# Single replacements in a nanobody against a GCAxxG_C_C family protein

The target is a bacterial C_GCAxxG_C_C family protein.

Target sequence: MTKTEKALENFGNYNCCQVIINAFAEELNLNMDTALKISSGFGGGMTKAEVCGAVSGACMAISLKHGSADWENLESKEKVKKSVNKFMNEFIEKHGSCTCKGLLGYDKSTEEGAKIIKEKELGEKLCPGFIESAIKIAEDII

Starting nanobody, numbered sequentially rather than by an antibody scheme: EVQLVESGGGVVQPGGSLRLSCVASRIDFRLEISAWYRQTPGNQRDWLATIEDKNRTDYADSVKGRFTVSRDNAKNTVYLQMNSLRPEDTALYYCRDVLKNYWGQGTLVTVSS

A model of the two together, with the target as the first chain:
Amino acid sequence: MTKTEKALENFGNYNCCQVIINAFAEELNLNMDTALKISSGFGGGMTKAEVCGAVSGACMAISLKHGSADWENLESKEKVKKSVNKFMNEFIEKHGSCTCKGLLGYDKSTEEGAKIIKEKELGEKLCPGFIESAIKIAEDII
Amino acid sequence: EVQLVESGGGVVQPGGSLRLSCVASRIDFRLEISAWYRQTPGNQRDWLATIEDKNRTDYADSVKGRFTVSRDNAKNTVYLQMNSLRPEDTALYYCRDVLKNYWGQGTLVTVSS
């Protein structure tokens, strides 16, 4: 089962950020309970239709791979910065936007936008593709 | 292959108006979710307005009250009417078919005195 298939298996029960970080957690030695808790607040573009959860989840995975708890490790800081920039640029080039409202074309944080998104099943129809893209781009960086 | 083509961009003074058009091959806009975006150099494409098949619209706060998205079914064309233009509206404007994820090449709008 690919990382994408594993992530999409739980999409709907978990938010986009949770499914991304869950797909990378074993490879990155991240405790699953911790992974799901940390990522739980990033759904719906951090509830404001801002940065897509698939994007933030991929950035978390990149940070786990290349990051350091040592604030004096300048090499690690630079590696994370470059890696996140590479991810963000590739994702934005492919999809035009990294925000939930930009990707879905409606503002999910409003009652009106949320109603249309639910009625048209925009999350179900579009977000699997964003999750797949985030995983594939992140795999090449991690 | 589906192509979306924007037109109607140009140079306009602050306070002015422009109407952008989006036409497509092999897409019936009556059945689609169509949206307008704009992009400045070095930035992502910012969502502006969306119209869906039942004419329900949504707008970004930055353009609400100044911009109107509409569709002419007889001409199979989606429009963005831009009023009260400001220098910060200067950008490359794109139309998008949201579900099929097709984009046009963009049309340039410059607002300058």
């Amino acid at each position: 089962m690919t990382k994408t298939e594993k992530a999409l298996e739980n999409f709907g029960n978990y938010n986009c950020c949770q499914v991304i970080i869950n797909a990378f957690a074993e490879e990155l030695n991240l405790n699953m309970d911790t992974a799901l808790k940390i990522s739980s607040g990033f759904g719906g573009g951090m509830t404001k239709a801002e940065v897509c959860g698939a994007v933030s989840g991929a950035c978390m995975a990149i940070s786990l791979k290349h990051g350091s708890a040592d604030w004096e490790n300048l090499e690690s800081k630079e590696k994370v910065k470059k890696s996140v920039n590479k991810f963000m640029n590739e994702f934005i080039e492919k999809h035009g936007s990294c925000t939930c409202k930009g990707l879905l074309g409606y503002d999910k944080s409003t009652e009106e936008g949320a109603k249309i998104i639910k009625e048209k099943e925009l999350g179900e129809k579009l977000c699997p593709g964003f999750i797949e893209s985030a995983i594939k781009i992140a795999e090449d960086i991690i | 292959e589906v192509q979306l083509v924007e037109s109607g961009g140009g140079v306009v003074q602050p306070g002015g108006s422009l109407r952008l058009s989006c036409v497509a091959s092999r897409i019936d806009f009556r059945l689609e979710i169509s949206a307008w975006y704009r992009q400045t150099p070095g930035n992502q494409r910012d969502w502006l307005a969306t119209i869906e098949d039942k004419n329900r619209t949504d707008y970004a706060d930055s353009v609400k009250g100044r911009f109107t998205v509409s569709r002419d079914n007889a001409k199979n064309t989606v429009y963005l009417q831009m009023n009260s233009l400001r220098p910060e509206d200067t950008a490359l404007y794109y139309c998008r078919d949201v579900l099929k994820n097709y984009w046009g090449q963009g049309t340039l709008v410059t607002v300058s005195s």

All structures and outcomes here are computed predictions, not measurements, and real binding may differ.

## Variant 1: V98W

With V98W in the binder's CDR3, the modelled complex appears far less stable than that of the starting design, which is the first template. V98 only grazes target L104 and L126. With tryptophan there, the binder cannot be placed reliably on the target, so there are no new contacts to read. Nearby leucines might seem to invite a larger hydrophobic group, but the indole ring probably needs more room than this site offers. V98 stays.

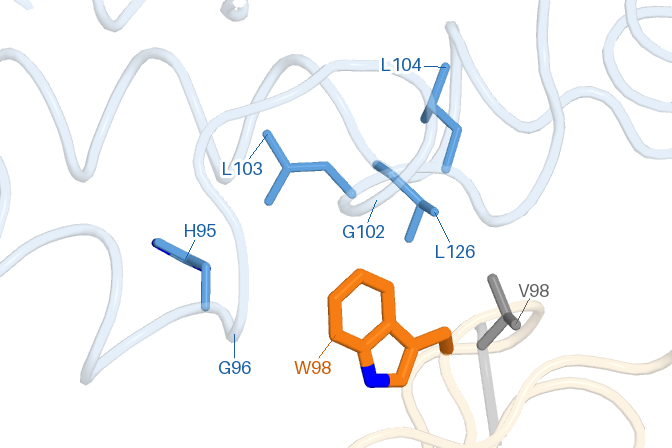
V98W, with the old side chain in gray, the new one in orange and target residues, including L103, L104 and L126, in blue. In every panel, a dashed line is a polar contact in that particular model; the text counts only contacts that most of the models share.

## Variant 2: N101E

For N101E, also in CDR3, the predicted effect on binding is roughly neutral. Binder N101 has no persistent contact with the target, whereas E101 hydrogen-bonds to target H95 and rests against L126. Elsewhere, binder W47 loses its packing against target D107. The gains and the loss may offset each other, or the new hydrogen bond may be worth little in competition with water. The template is unchanged.

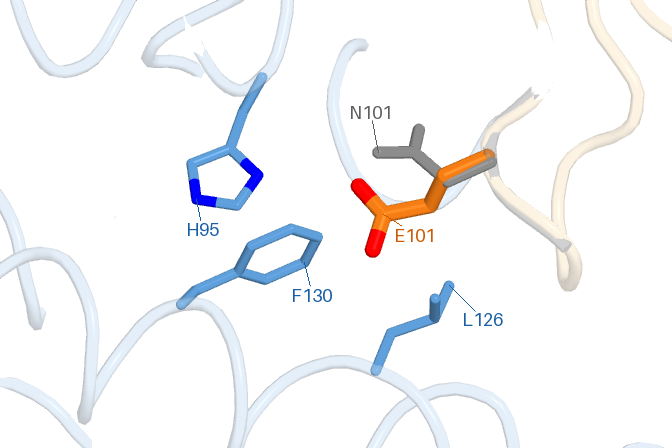
N101E beside target H95, L126 and F130.

## Variant 3: V98D

V98D puts an acid in the binder's CDR3, and the computed verdict is a severely impaired binder. The light contact of valine with target L104 and L126 gives way to a complex with no dependable geometry. Aspartate is close to valine in size, so bulk alone cannot account for both replacements at this position. The likely requirement is a side chain that is both compact and nonpolar, since a carboxylate is costly to strip of water beside leucines. The template keeps V98.

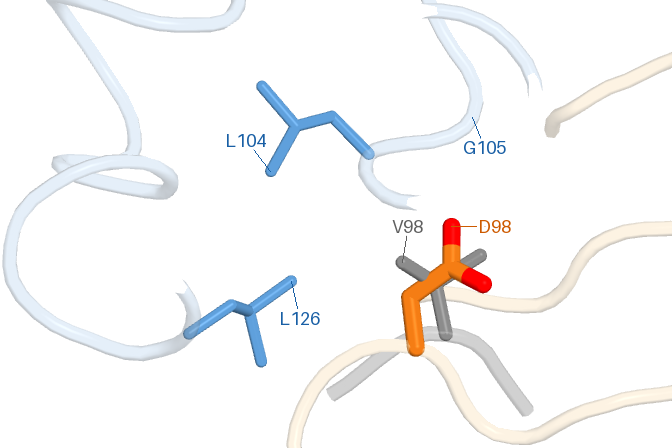
V98D with target L104, G105 and L126.

## Variant 4: E52D

With E52D included in CDR2, the binder is predicted to outbind the template. E52 lies against target Y106 and K120 and forms a salt bridge with K120. The shorter D52 keeps only the packing against K120. Binder I33 now reaches target Y106, while binder D58 loses its hydrogen bond to the backbone of target D107.

The design therefore improves despite giving up a salt bridge. One reading is that removing a methylene lets the nonpolar I33 settle against the tyrosine ring while a negative charge stays near the lysine. The E52D variant becomes the template.

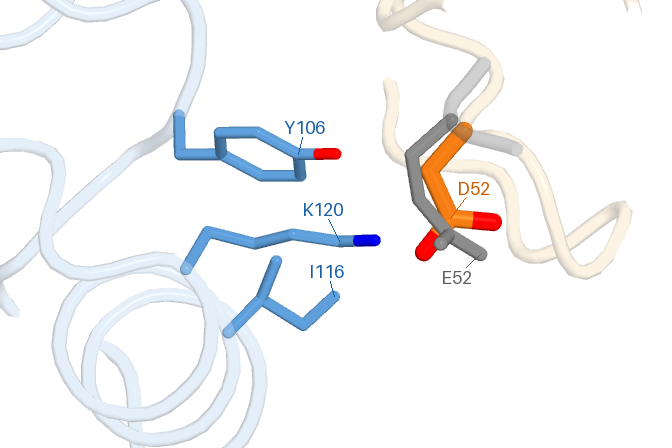
E52D among target Y106, I116 and K120.

## Variant 5: R56Y

The R56Y variant, altered in CDR2, is expected to bind less tightly than the template. Binder R56 forms a salt bridge with target E119, although it also sits near the like charge of K120. Tyrosine removes both interactions and leans on target I116, and binder D52 gains a salt bridge to K120. The exchange looks reasonable on paper, but the result suggests that pairing arginine with E119 is worth more than what replaces it. R56 is retained.

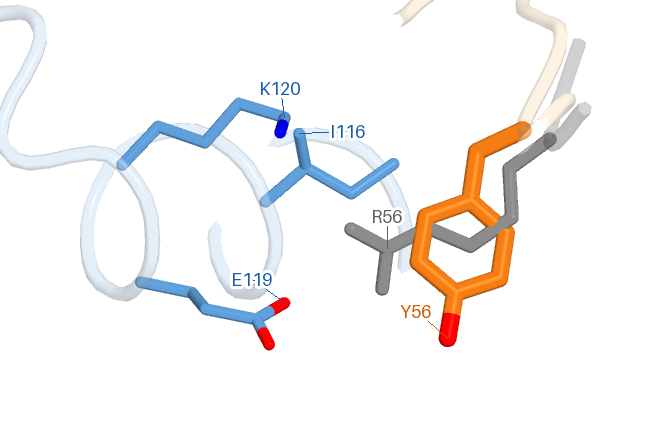
R56Y near target I116, E119 and K120.

## Variant 6: K54Y

Carrying K54Y in CDR2, the modelled complex appears about as stable as the template's. Binder K54 forms a salt bridge with target E119, and Y54 finds no lasting partner. This bridge seems dispensable, perhaps because R56 remains available to the same glutamate. Basic residues that share a partner need not contribute equally. The replacement is not carried forward.

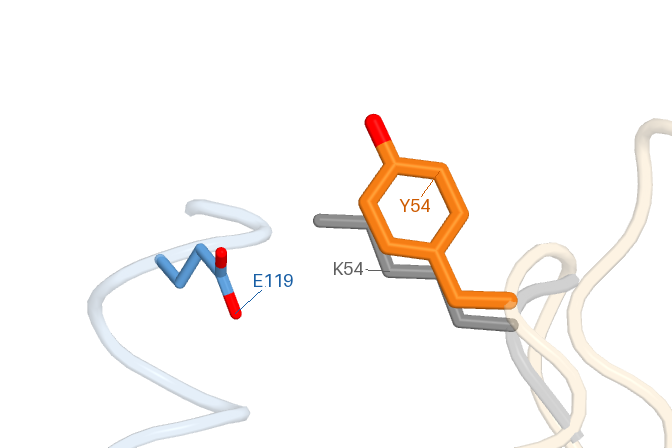
K54Y and target E119.

## Variant 7: N101E

On the template containing E52D, the predicted effect of N101E on binding is favorable. Binder N101 again makes no sustained contact, and E101 lies against target L126, this time without a hydrogen bond to H95. The extra methylene of glutamate may supply the reach needed to touch the leucine.

That packing also appears in variant 2, where the replacement is neutral, so it cannot fully explain the gain. The difference may be that no contact is lost elsewhere on this background. The template now carries E52D/N101E.

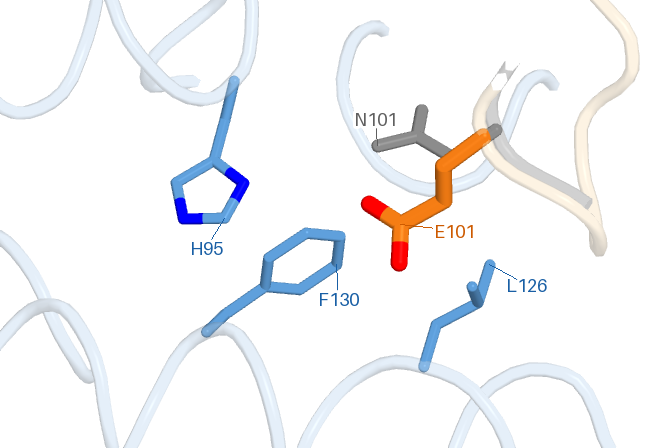
N101E with target H95, L126 and F130.

## Variant 8: T57I

T57I exchanges one branched CDR2 side chain for a more hydrophobic one, and the computed verdict is an improved binder. Neither residue touches the target consistently, so the contacts do not explain the result. Isoleucine favors extended backbone conformations and might steady the stretch holding binder R56 and D58, but this is conjecture. The template becomes E52D/T57I/N101E.

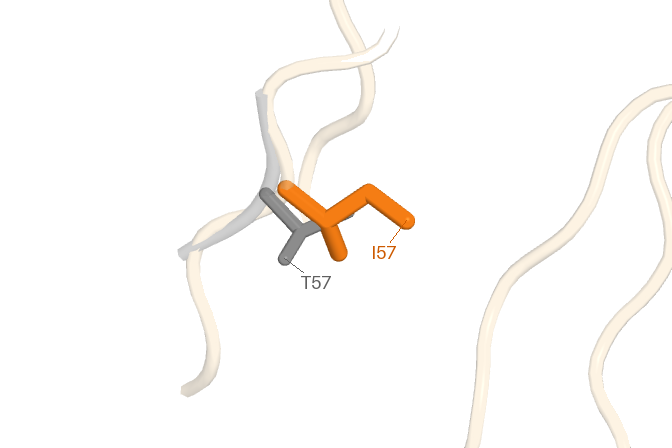
T57I, with no target residue close enough to draw.

## Variant 9: D53S

With D53S in CDR2, the binder is predicted to fall far short of the template. Binder D53 forms a salt bridge with target K120. Serine still reaches the lysine, but through a hydrogen bond from an uncharged hydroxyl. The size of the loss suggests that the negative charge itself matters, possibly all the more because D52 makes no salt bridge to K120 and the positive binder R56 is nearby. D53 stays.

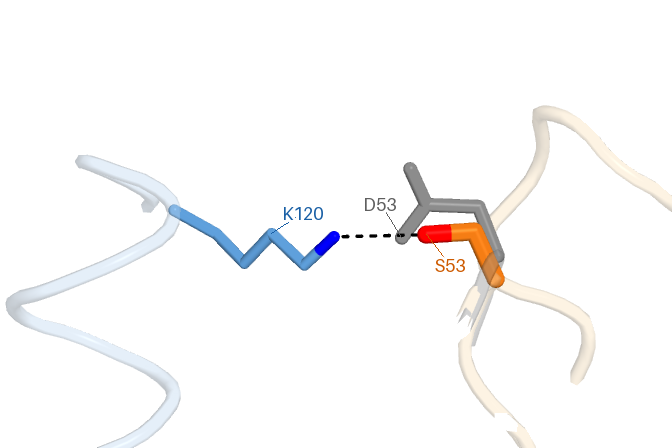
D53S next to target K120.

## Variant 10: S34M

The S34M variant, changed in CDR1, is expected to hold the target less tightly than the template. Neither serine nor methionine has a regular target partner. Binder D58 regains its hydrogen bond to the backbone of target D107, which offers no explanation for a loss. The larger side chain may instead disturb the binder's own packing next to I33. The template keeps S34.

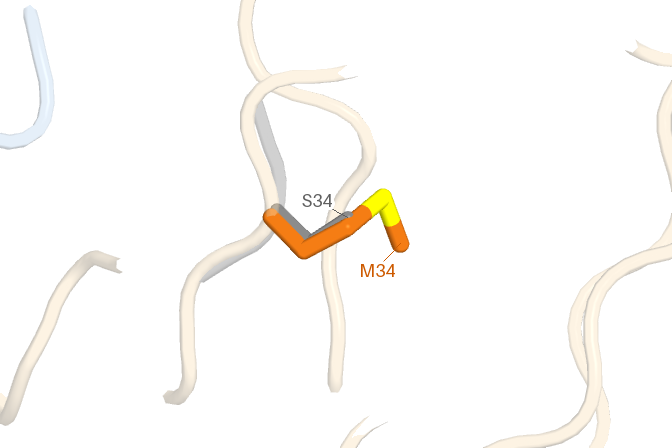
S34M, with no target residue within drawing range.

## Variant 11: K100Y

With K100Y in CDR3, the predicted complex looks less stable than the template's. Position 100 has no stable target contact before or after, but other contacts shift. Binder E101 gains a hydrogen bond to target H95, while binder W47 comes away from target K101 and binder R56 from target I116. The effect is probably indirect, with the lost packing outweighing the new bond. As in variant 2, reaching H95 comes with no net benefit. K100 is kept.

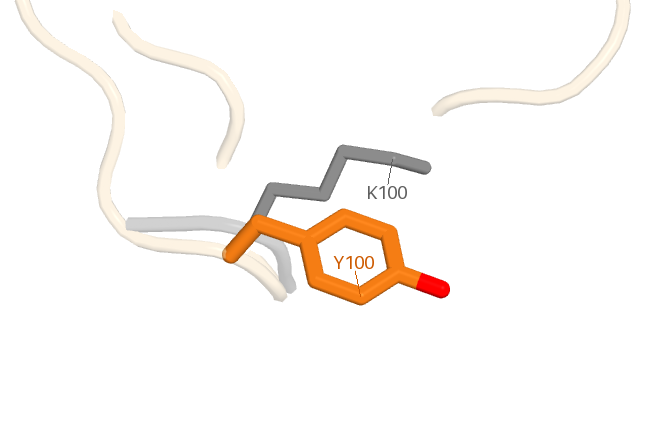
K100Y, with no target residue near enough to show.

## Variant 12: F29K

For F29K in CDR1, the computed effect on binding is strongly unfavorable. Neither side chain engages the target steadily, yet the interface rearranges. Binder E32 gains a salt bridge with target K120, binder I33 meets target L122, and binder T50 packs against target G105. Meanwhile, binder W47 loses target Y106 and binder E101 loses target L126.

A phenylalanine in this part of CDR1 often anchors the loop into the body of the domain. A charged lysine plausibly loosens that anchor and shifts the binding surface, at a cost the new contacts do not repay. F29 stays.

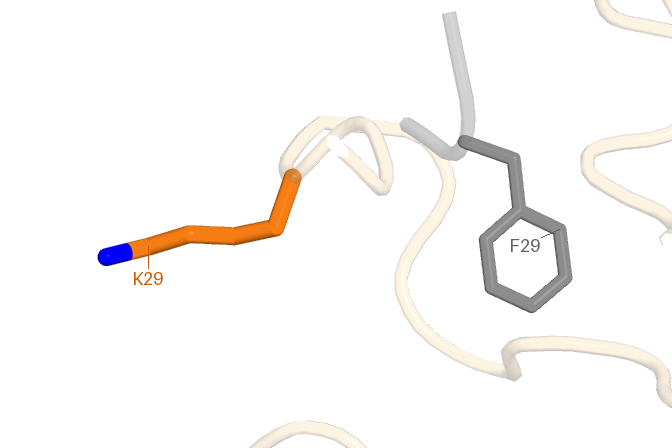
F29K, with the old binder laid onto the new pose and no target residue close enough to draw.

## Variant 13: I33V

I33V shortens a CDR1 side chain by one carbon, and the predicted verdict is a much weaker binder. Valine touches target Y106 and K120 just as isoleucine does, and binder D58 recovers its hydrogen bond to the backbone of target D107. These contacts do not account for so large a drop. Isoleucine may fill the space between the aromatic ring and the lysine's aliphatic stem more completely. The replacement is dropped.

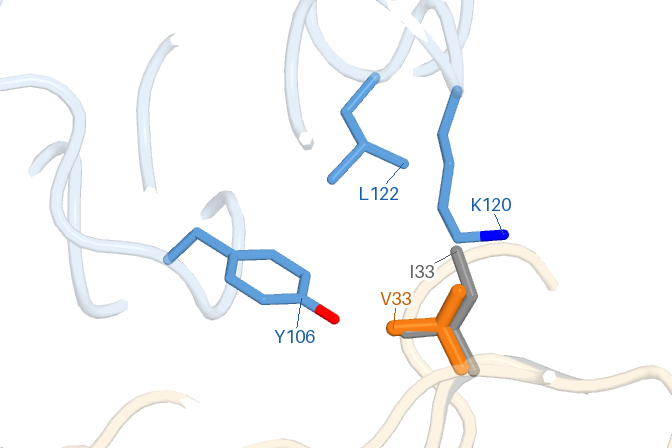
I33V with target Y106, K120 and L122.

## Variant 14: I33K

With I33K at the same CDR1 position, the binder is expected to underperform the template by a wide margin. The packing of isoleucine against target Y106 and K120 is replaced by no trustworthy binding arrangement. Lysine would bring a flexible, positive side chain close to K120, where repulsion is likely. Together with I33V, this points to a need for a nonpolar residue of closely matched shape. I33 is retained.

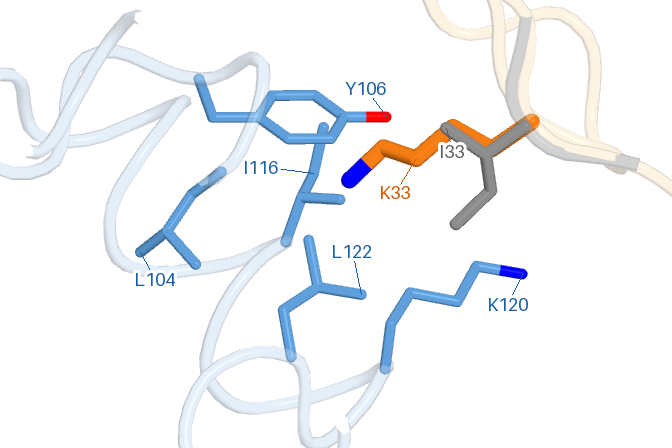
I33K laid onto the earlier design's pose, with target L104, Y106, I116, K120 and L122.

## Variant 15: T50S

The T50S variant, altered in CDR2, is predicted to bind less tightly than the template. Both threonine and serine hydrogen-bond to the backbone of target G105 and sit against Y106, so the partners alone do not separate them. The methyl group of threonine may add packing or hold the hydroxyl in a useful orientation. T50 stays.

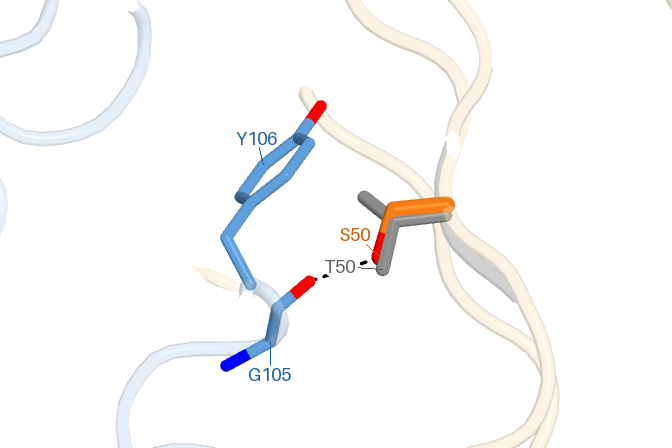
T50S beside target G105 and Y106.

## The final design

The best design is E52D/T57I/N101E. It is predicted to bind far better than the starting nanobody, and its interface is modelled with confidence.

Final sequence: EVQLVESGGGVVQPGGSLRLSCVASRIDFRLEISAWYRQTPGNQRDWLATIDDKNRIDYADSVKGRFTVSRDNAKNTVYLQMNSLRPEDTALYYCRDVLKEYWGQGTLVTVSS

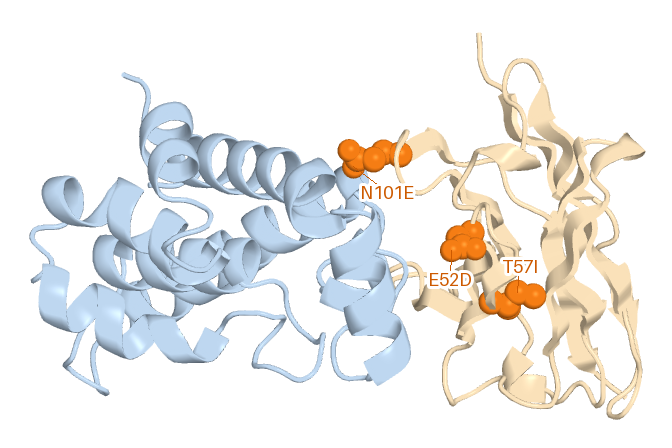
The whole final complex, with the target in pale blue, the binder in pale orange and the side chains changed by E52D/T57I/N101E as orange spheres.

## What this target wants from a binder

The predictions favor close nonpolar packing around target Y106 and K120, combined with complementary charges. On the binder, that means isoleucine at 33, threonine at 50, an acid at 53 to pair with target K120, and arginine at 56 to pair with target E119. At 52, aspartate is preferred to glutamate, whereas the salt bridge from binder K54 appears optional.

Near target L104 and L126, the models favor the compact, nonpolar valine at binder position 98. Binder L99 covers target L122, K125 and L126, and glutamate at 101 helps once D52 is present. The binder also grips the target's backbone through framework residues Y37, Q44, R45 and W47, together with CDR3 R96. These residues and L99 keep their place in the final interface, but their tolerance for replacement is untested.

Among binder positions without direct contact, the predictions favor isoleucine at 57 and keeping F29, S34 and K100. At the interface, they disfavor bulk or negative charge at 98, a smaller or positive side chain at 33, serine at 50, and loss of the charge at 53 or 56, even when the replacement keeps a contact or adds one.